The target was the bacterial thiamine biosynthesis protein ThiS.

Target sequence: MNPSSDRITLQVNGEPHTCPPQTRLPQLLERLGLNPRLVAVEYNGEILHRQFWTQTQIQPGDRLEIVTIVGGG

Starting binder sequence: ERLKRMIYRDENGRAFVEIDGRPYEISMYFDGDNIIVEAEGLPPIRLSEEEFFELYREGRRMYYKRNGYPPKSDYSFQQ

Predicted structure:
Amino acid sequence: MNPSSDRITLQVNGEPHTCPPQTRLPQLLERLGLNPRLVAVEYNGEILHRQFWTQTQIQPGDRLEIVTIVGGG
Amino acid sequence: ERLKRMIYRDENGRAFVEIDGRPYEISMYFDGDNIIVEAEGLPPIRLSEEEFFELYREGRRMYYKRNGYPPKSDYSFQQ
């Protein structure tokens, strides 16, 4: 069995992505190259406030919408 | 039906709020748990994350309807 066959498949901004099992949201954001201080996250249709991110483990079939909040100053 | 506010990005990644059919180029930033949306000619708009995503979802839907393709991915704002 190839180790990559254990990867979790999810949707991010409408596109398929994979990550290792037991990946939590902060780790996913890092793998995507995103600055967690500059993003808002909708998790499966509901806002996931950043205080809950470390407790959120990515599951197969999850749907994330991630929006970068770009400051003007 | 009355026009609604919506937030979207164009094909160049520039962000806009559209109010009553008029687009304003915006900047956005967090202030605590809220998102502040600013544009020349408008008072600042303070949104919860929930309110922001309602406007953003509507903006993506309308952009796709108008153009036949989705707006640029938000990853395009990564530098």

All structures and effects on binding described here were computed by a predictive model, and none was measured in the laboratory.

## Step 1: Positions 28, 53 and 74

With the starting minibinder as template, M28->F + F53->K + D74->F gave far lower predicted affinity. Binder F53 had rested on target A40, V41, E42, I47, E65 and V67, while M28 made backbone hydrogen bonds with target V70 and G71, and D74 touched target V67. The variant could not be placed reliably. A charged lysine on this largely hydrophobic patch was a plausible cause, although the mutations were not separated.

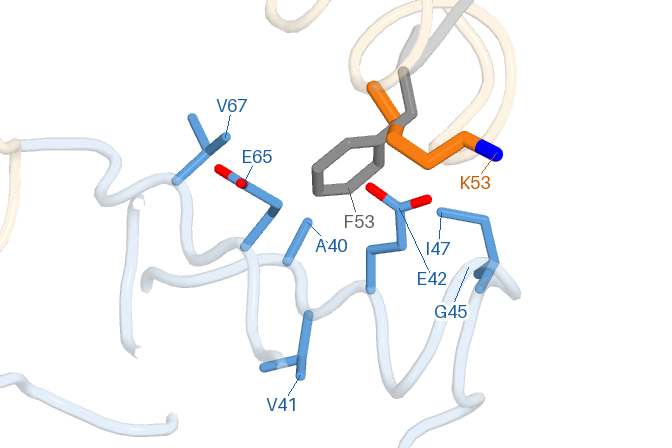
F53->K, with the old side chain in gray, the new in orange, and target residues including A40, I47 and V67 in blue. Each close-up shows one of several predicted models, with close polar atoms joined by dashes; a bond that most other predictions lack is treated as absent in the text.

## Step 2: Position 50

E50->Q left predicted affinity about the same and was not kept. The glutamate had leaned on target I47 and hydrogen-bonded to target H49, whereas glutamine only grazed I47. Binder M28 also traded its backbone bond to target G71 for contact with target I69. The bond to H49 appeared dispensable.

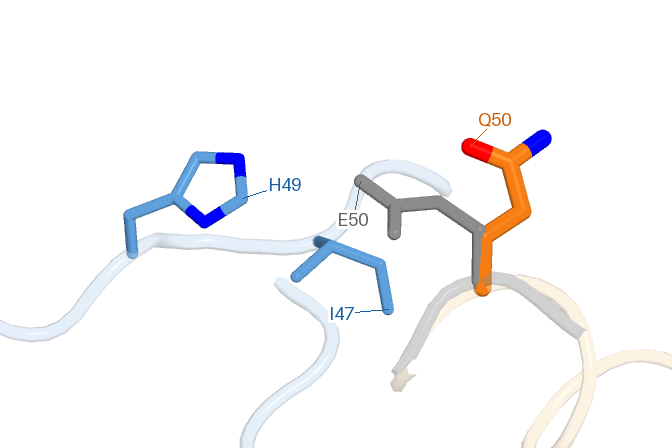
E50->Q beside target I47 and H49.

## Step 3: Position 78

The calculation was indifferent to Q78->H, and the template stood. Neither side chain at this binder loop position made lasting contact with the target.

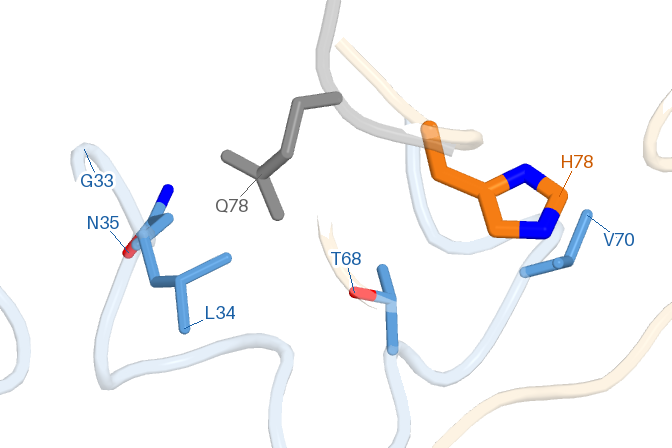
Q78->H with target L34, T68 and V70.

## Step 4: Positions 49, 50 and 53

E49->Y + E50->W + F53->R was strongly disfavored by the calculation. Both glutamates on the binder helix had touched target I47, next to the patch covered by binder F53, and the variant had no dependable binding arrangement. As in step 1, a positive charge replaced the phenyl ring, suggesting a shared cause, though the bulky new neighbors may have contributed.

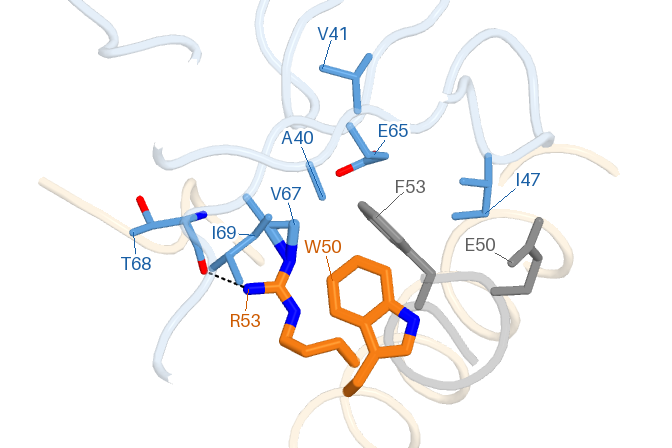
F53->R + E50->W near target A40, I47, V67 and I69.

## Step 5: Positions 30, 50 and 74

Predicted affinity was much lower for F30->V + E50->I + D74->E. F30 had reached from a binder strand to target L38, V39, A40 and I69, a nonpolar surface that valine was probably too short to cover. With no trustworthy model of the complex, however, effects of the other mutations near target I47, H49 and V67 could not be excluded.

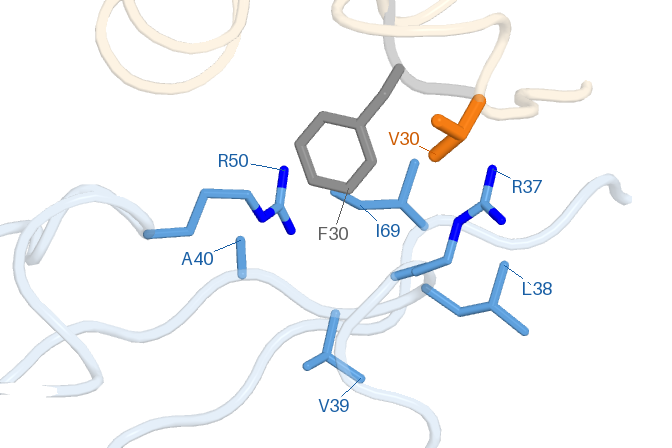
F30->V facing target L38, V39, A40 and I69.

## Step 6: Position 29

Y29->H made no appreciable difference to predicted affinity and was set aside. Both rings merely brushed target I69. Adjacent side chains on a strand point in opposite directions, which may explain why this position engaged so much less than binder F30.

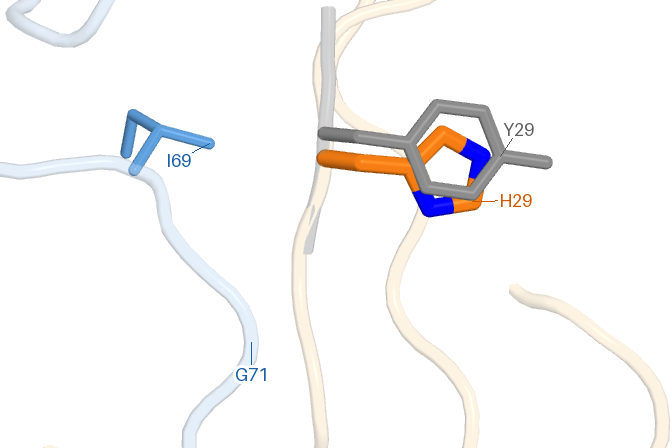
Y29->H near target I69 and G71.

## Step 7: Position 49

E49->Q gave higher predicted affinity and became the template. Glutamine preserved the contact with target I47, and binder D33 gained a hydrogen bond to target H49. A neutral amide is easier to shield from water than a carboxylate, so it may have been the better neighbor for isoleucine.

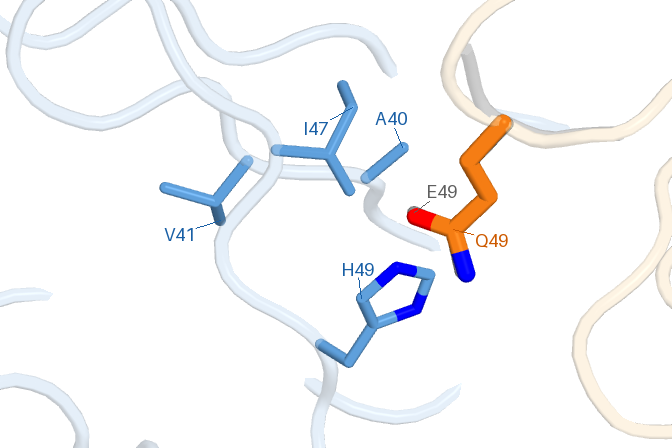
E49->Q with target A40, V41, I47 and H49.

## Step 8: Position 79

Q79->M was neither favored nor disfavored by the calculation, so Q79 stayed. The binder's last residue had no persistent target contact in either form.

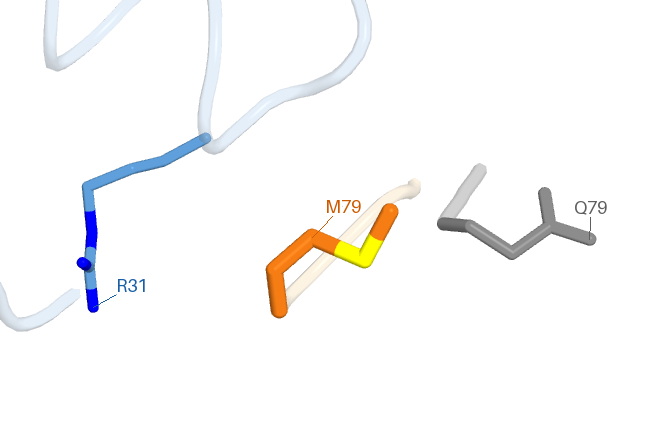
Q79->M and target R31, with the old binder overlaid on the new pose.

## Step 9: Position 53

Predicted affinity held level with F53->Y, which was not adopted. Tyrosine retained the packing against target A40, E42, I47, E65 and V67, lost target V41, and hydrogen-bonded to the target backbone at A40 and E65. The ring seemed to be what mattered, with the new bonds perhaps only repaying the cost of burying a hydroxyl.

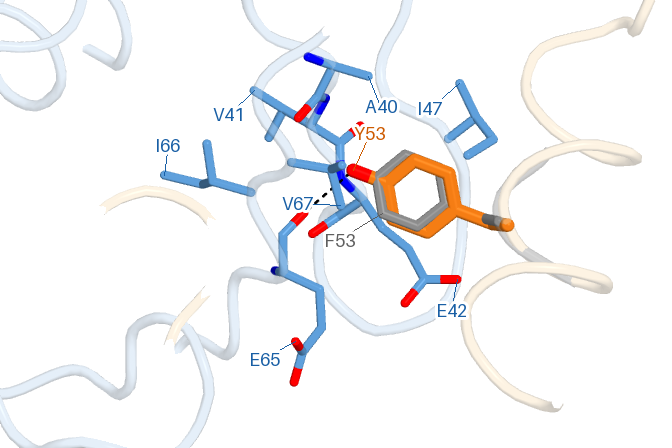
F53->Y among target A40, E42, I47, E65 and V67.

## Step 10: Position 50

E50->R was essentially neutral in the calculation, and the template was unchanged. Arginine only skimmed target I47, and the hydrogen bonds to target H49 from both binder E50 and D33 disappeared. This cast doubt on the D33 bond as the source of the gain in step 7.

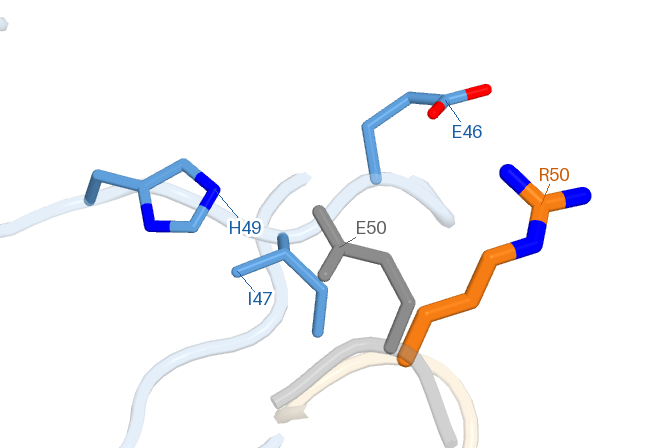
E50->R beside target E46, I47 and H49.

## Step 11: Position 75

The calculation favored Y75->L, which joined Q49 in the template. In this binder loop, tyrosine had lain against target V12 and N13. Leucine met target N13 and L34, and binder Q78 also settled against L34. The smaller aliphatic side chain may have let the loop fit this surface more closely.

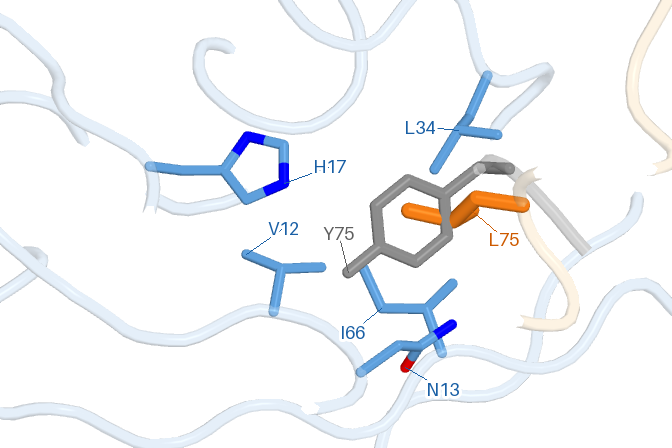
Y75->L with target V12, N13 and L34.

## Step 12: Position 27

After S27->R, predicted affinity was little changed, and serine was retained. It had touched G71 in the target's tail, whereas arginine found no stable partner, implying that the contact contributed little.

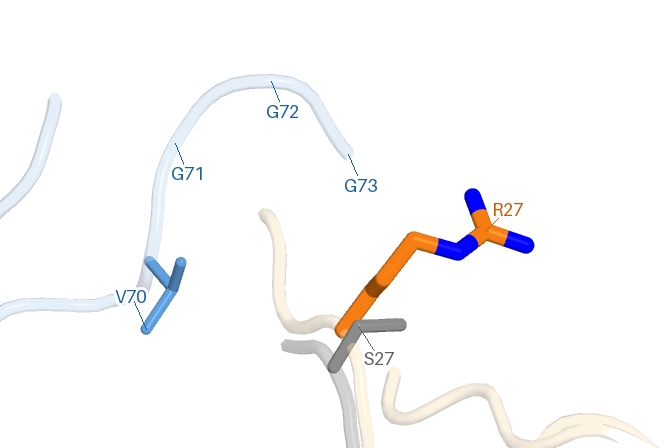
S27->R near target V70, G71, G72 and G73.

## Step 13: Positions 27, 30 and 56

S27->Y + F30->L + Y56->F lowered predicted affinity and was discarded. Binder positions 27 and 56 still touched target G71 and V67, respectively. Binder F30, however, had covered target L38, V39, A40, R50 and I69, and leucine reached only I69. Together with step 5, this suggested a need for a broad ring, although position 30 was never mutated alone.

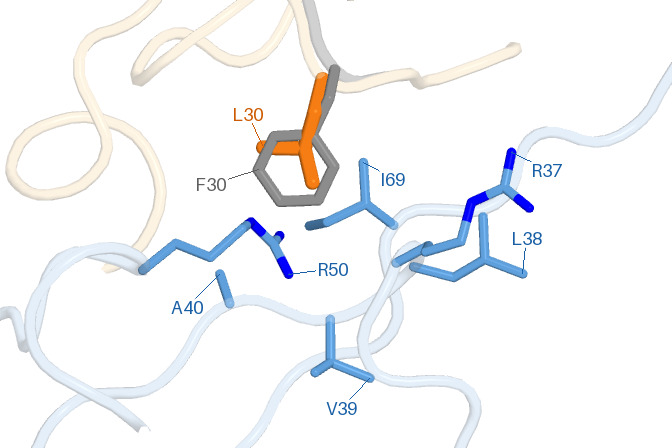
F30->L facing target L38, V39, A40, R50 and I69.

## Step 14: Positions 50, 73 and 78

The calculation disfavored E50->T + S73->R + Q78->N, leaving the template in place. The mutations removed, in order, hydrogen bonds to target H49 and N13 and packing against target L34. Binder S27 and D33 also lost packing on target G71 and H49. Since position 50 had tolerated other replacements, the loop mutations were the likelier cause.

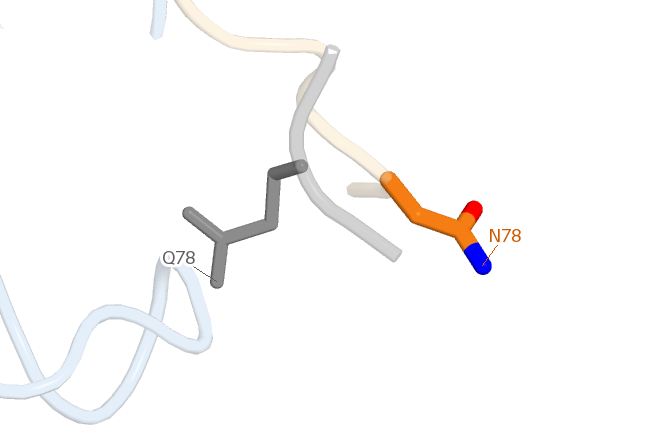
Q78->N, with the old binder overlaid on the new pose and no target residue near enough to draw.

## Step 15: Positions 33, 53 and 57

D33->N + F53->Y + R57->L resulted in far lower predicted affinity. No convincing complex emerged. Binder D33 had hydrogen-bonded to target H49, and binder R57 had formed a salt bridge with target E42. Because tyrosine at 53 and loss of the D33 bond had each been tolerated earlier, suspicion fell on the missing salt bridge, though a combined effect remained possible.

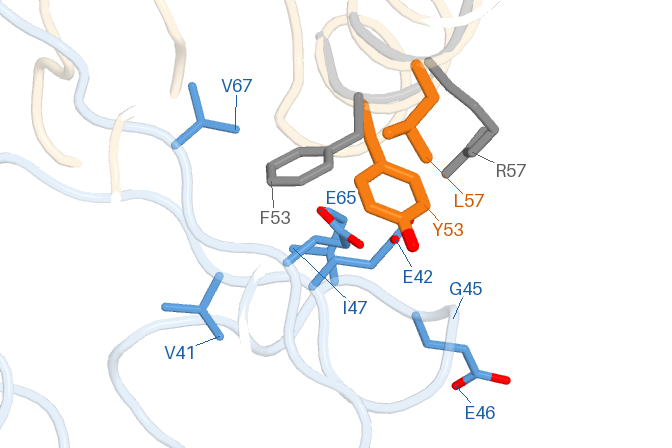
F53->Y + R57->L near target E42, I47 and E65, with the variant overlaid on the earlier pose.

## Step 16: Positions 9, 35 and 76

Predicted affinity was higher with R9->L + I35->V + S76->Y, and all three entered the template. Binder Y76 lay against target N13 and V67, where serine had made no lasting contact. Leucine at binder position 9 gave up arginine's hydrogen bond to the target T68 backbone, and binder V35 scarcely reached target I69, on which isoleucine had rested.

The binder also shifted. Its L75 gained contact with target V67 and a backbone hydrogen bond with target T68, and its F77 reached target V12, while its S27 and M28 lost contacts along target I69 to G71. Closer engagement of the loop apparently outweighed these losses, but no single mutation could be credited.

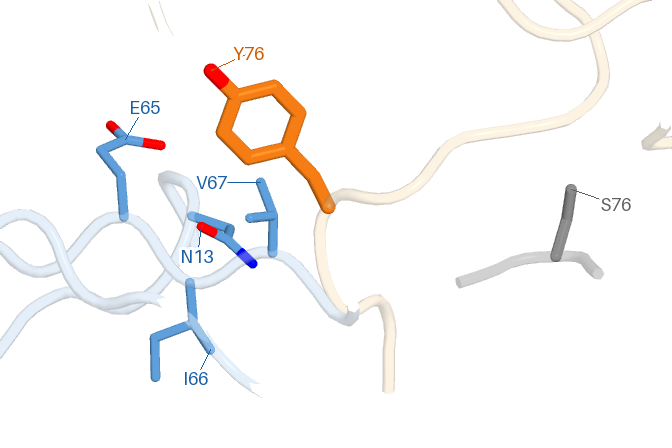
S76->Y with target N13, E65, I66 and V67, the old binder overlaid on the new pose.

## Step 17: Position 75

L75->F was heavily disfavored by the calculation. Phenylalanine kept neither leucine's packing on target V67 nor its backbone bond with target T68. Binder F77 lost its hold on target V12, N13 and L32, although binder Y76 gained contact with target I66. Tyrosine had been accommodated here before the shift, so the new arrangement probably left less room for a ring.

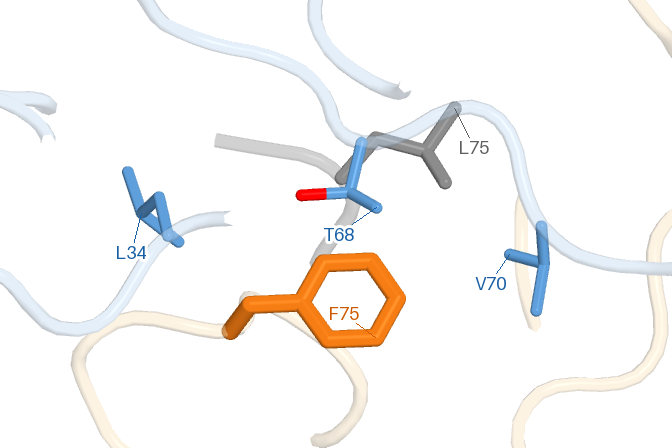
L75->F with target L34, T68 and V70, the old binder overlaid on the new pose.

## The resulting design

The best design was the template from step 16, carrying R9->L + I35->V + E49->Q + Y75->L + S76->Y. Its predicted affinity was far higher than that of the starting binder, and its interface was modelled with confidence.

Final sequence: ERLKRMIYLDENGRAFVEIDGRPYEISMYFDGDNVIVEAEGLPPIRLSQEEFFELYREGRRMYYKRNGYPPKSDLYFQQ

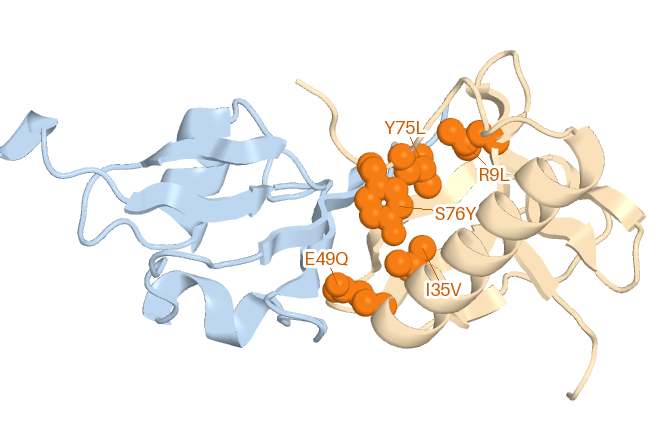
The final complex, with the target in pale blue, the binder in pale orange and side chains that differ from the start as orange spheres.

Against ThiS, the predictions favored aromatic anchors: phenylalanine at binder position 30, over target L38, V39, A40 and I69, and phenylalanine or tyrosine at 53, over target A40, E42, I47 and V67. Around them, they favored neutral glutamine at 49 beside target I47 and, less certainly, arginine at 57 opposite target E42. The preferred binder loop had leucine at 75, tyrosine at 76 and phenylalanine at 77, together covering target V12, N13, L32, L34 and V67 while pairing with the target backbone at I66 and T68.

Binder positions 27, 29, 50, 78 and 79 tolerated the single mutations tried. The clearest thing to avoid was an aromatic ring in place of L75. On the evidence of combined mutations, the predictions also argued against a positive charge at 53, a smaller side chain at 30 and removal of the charge at 57.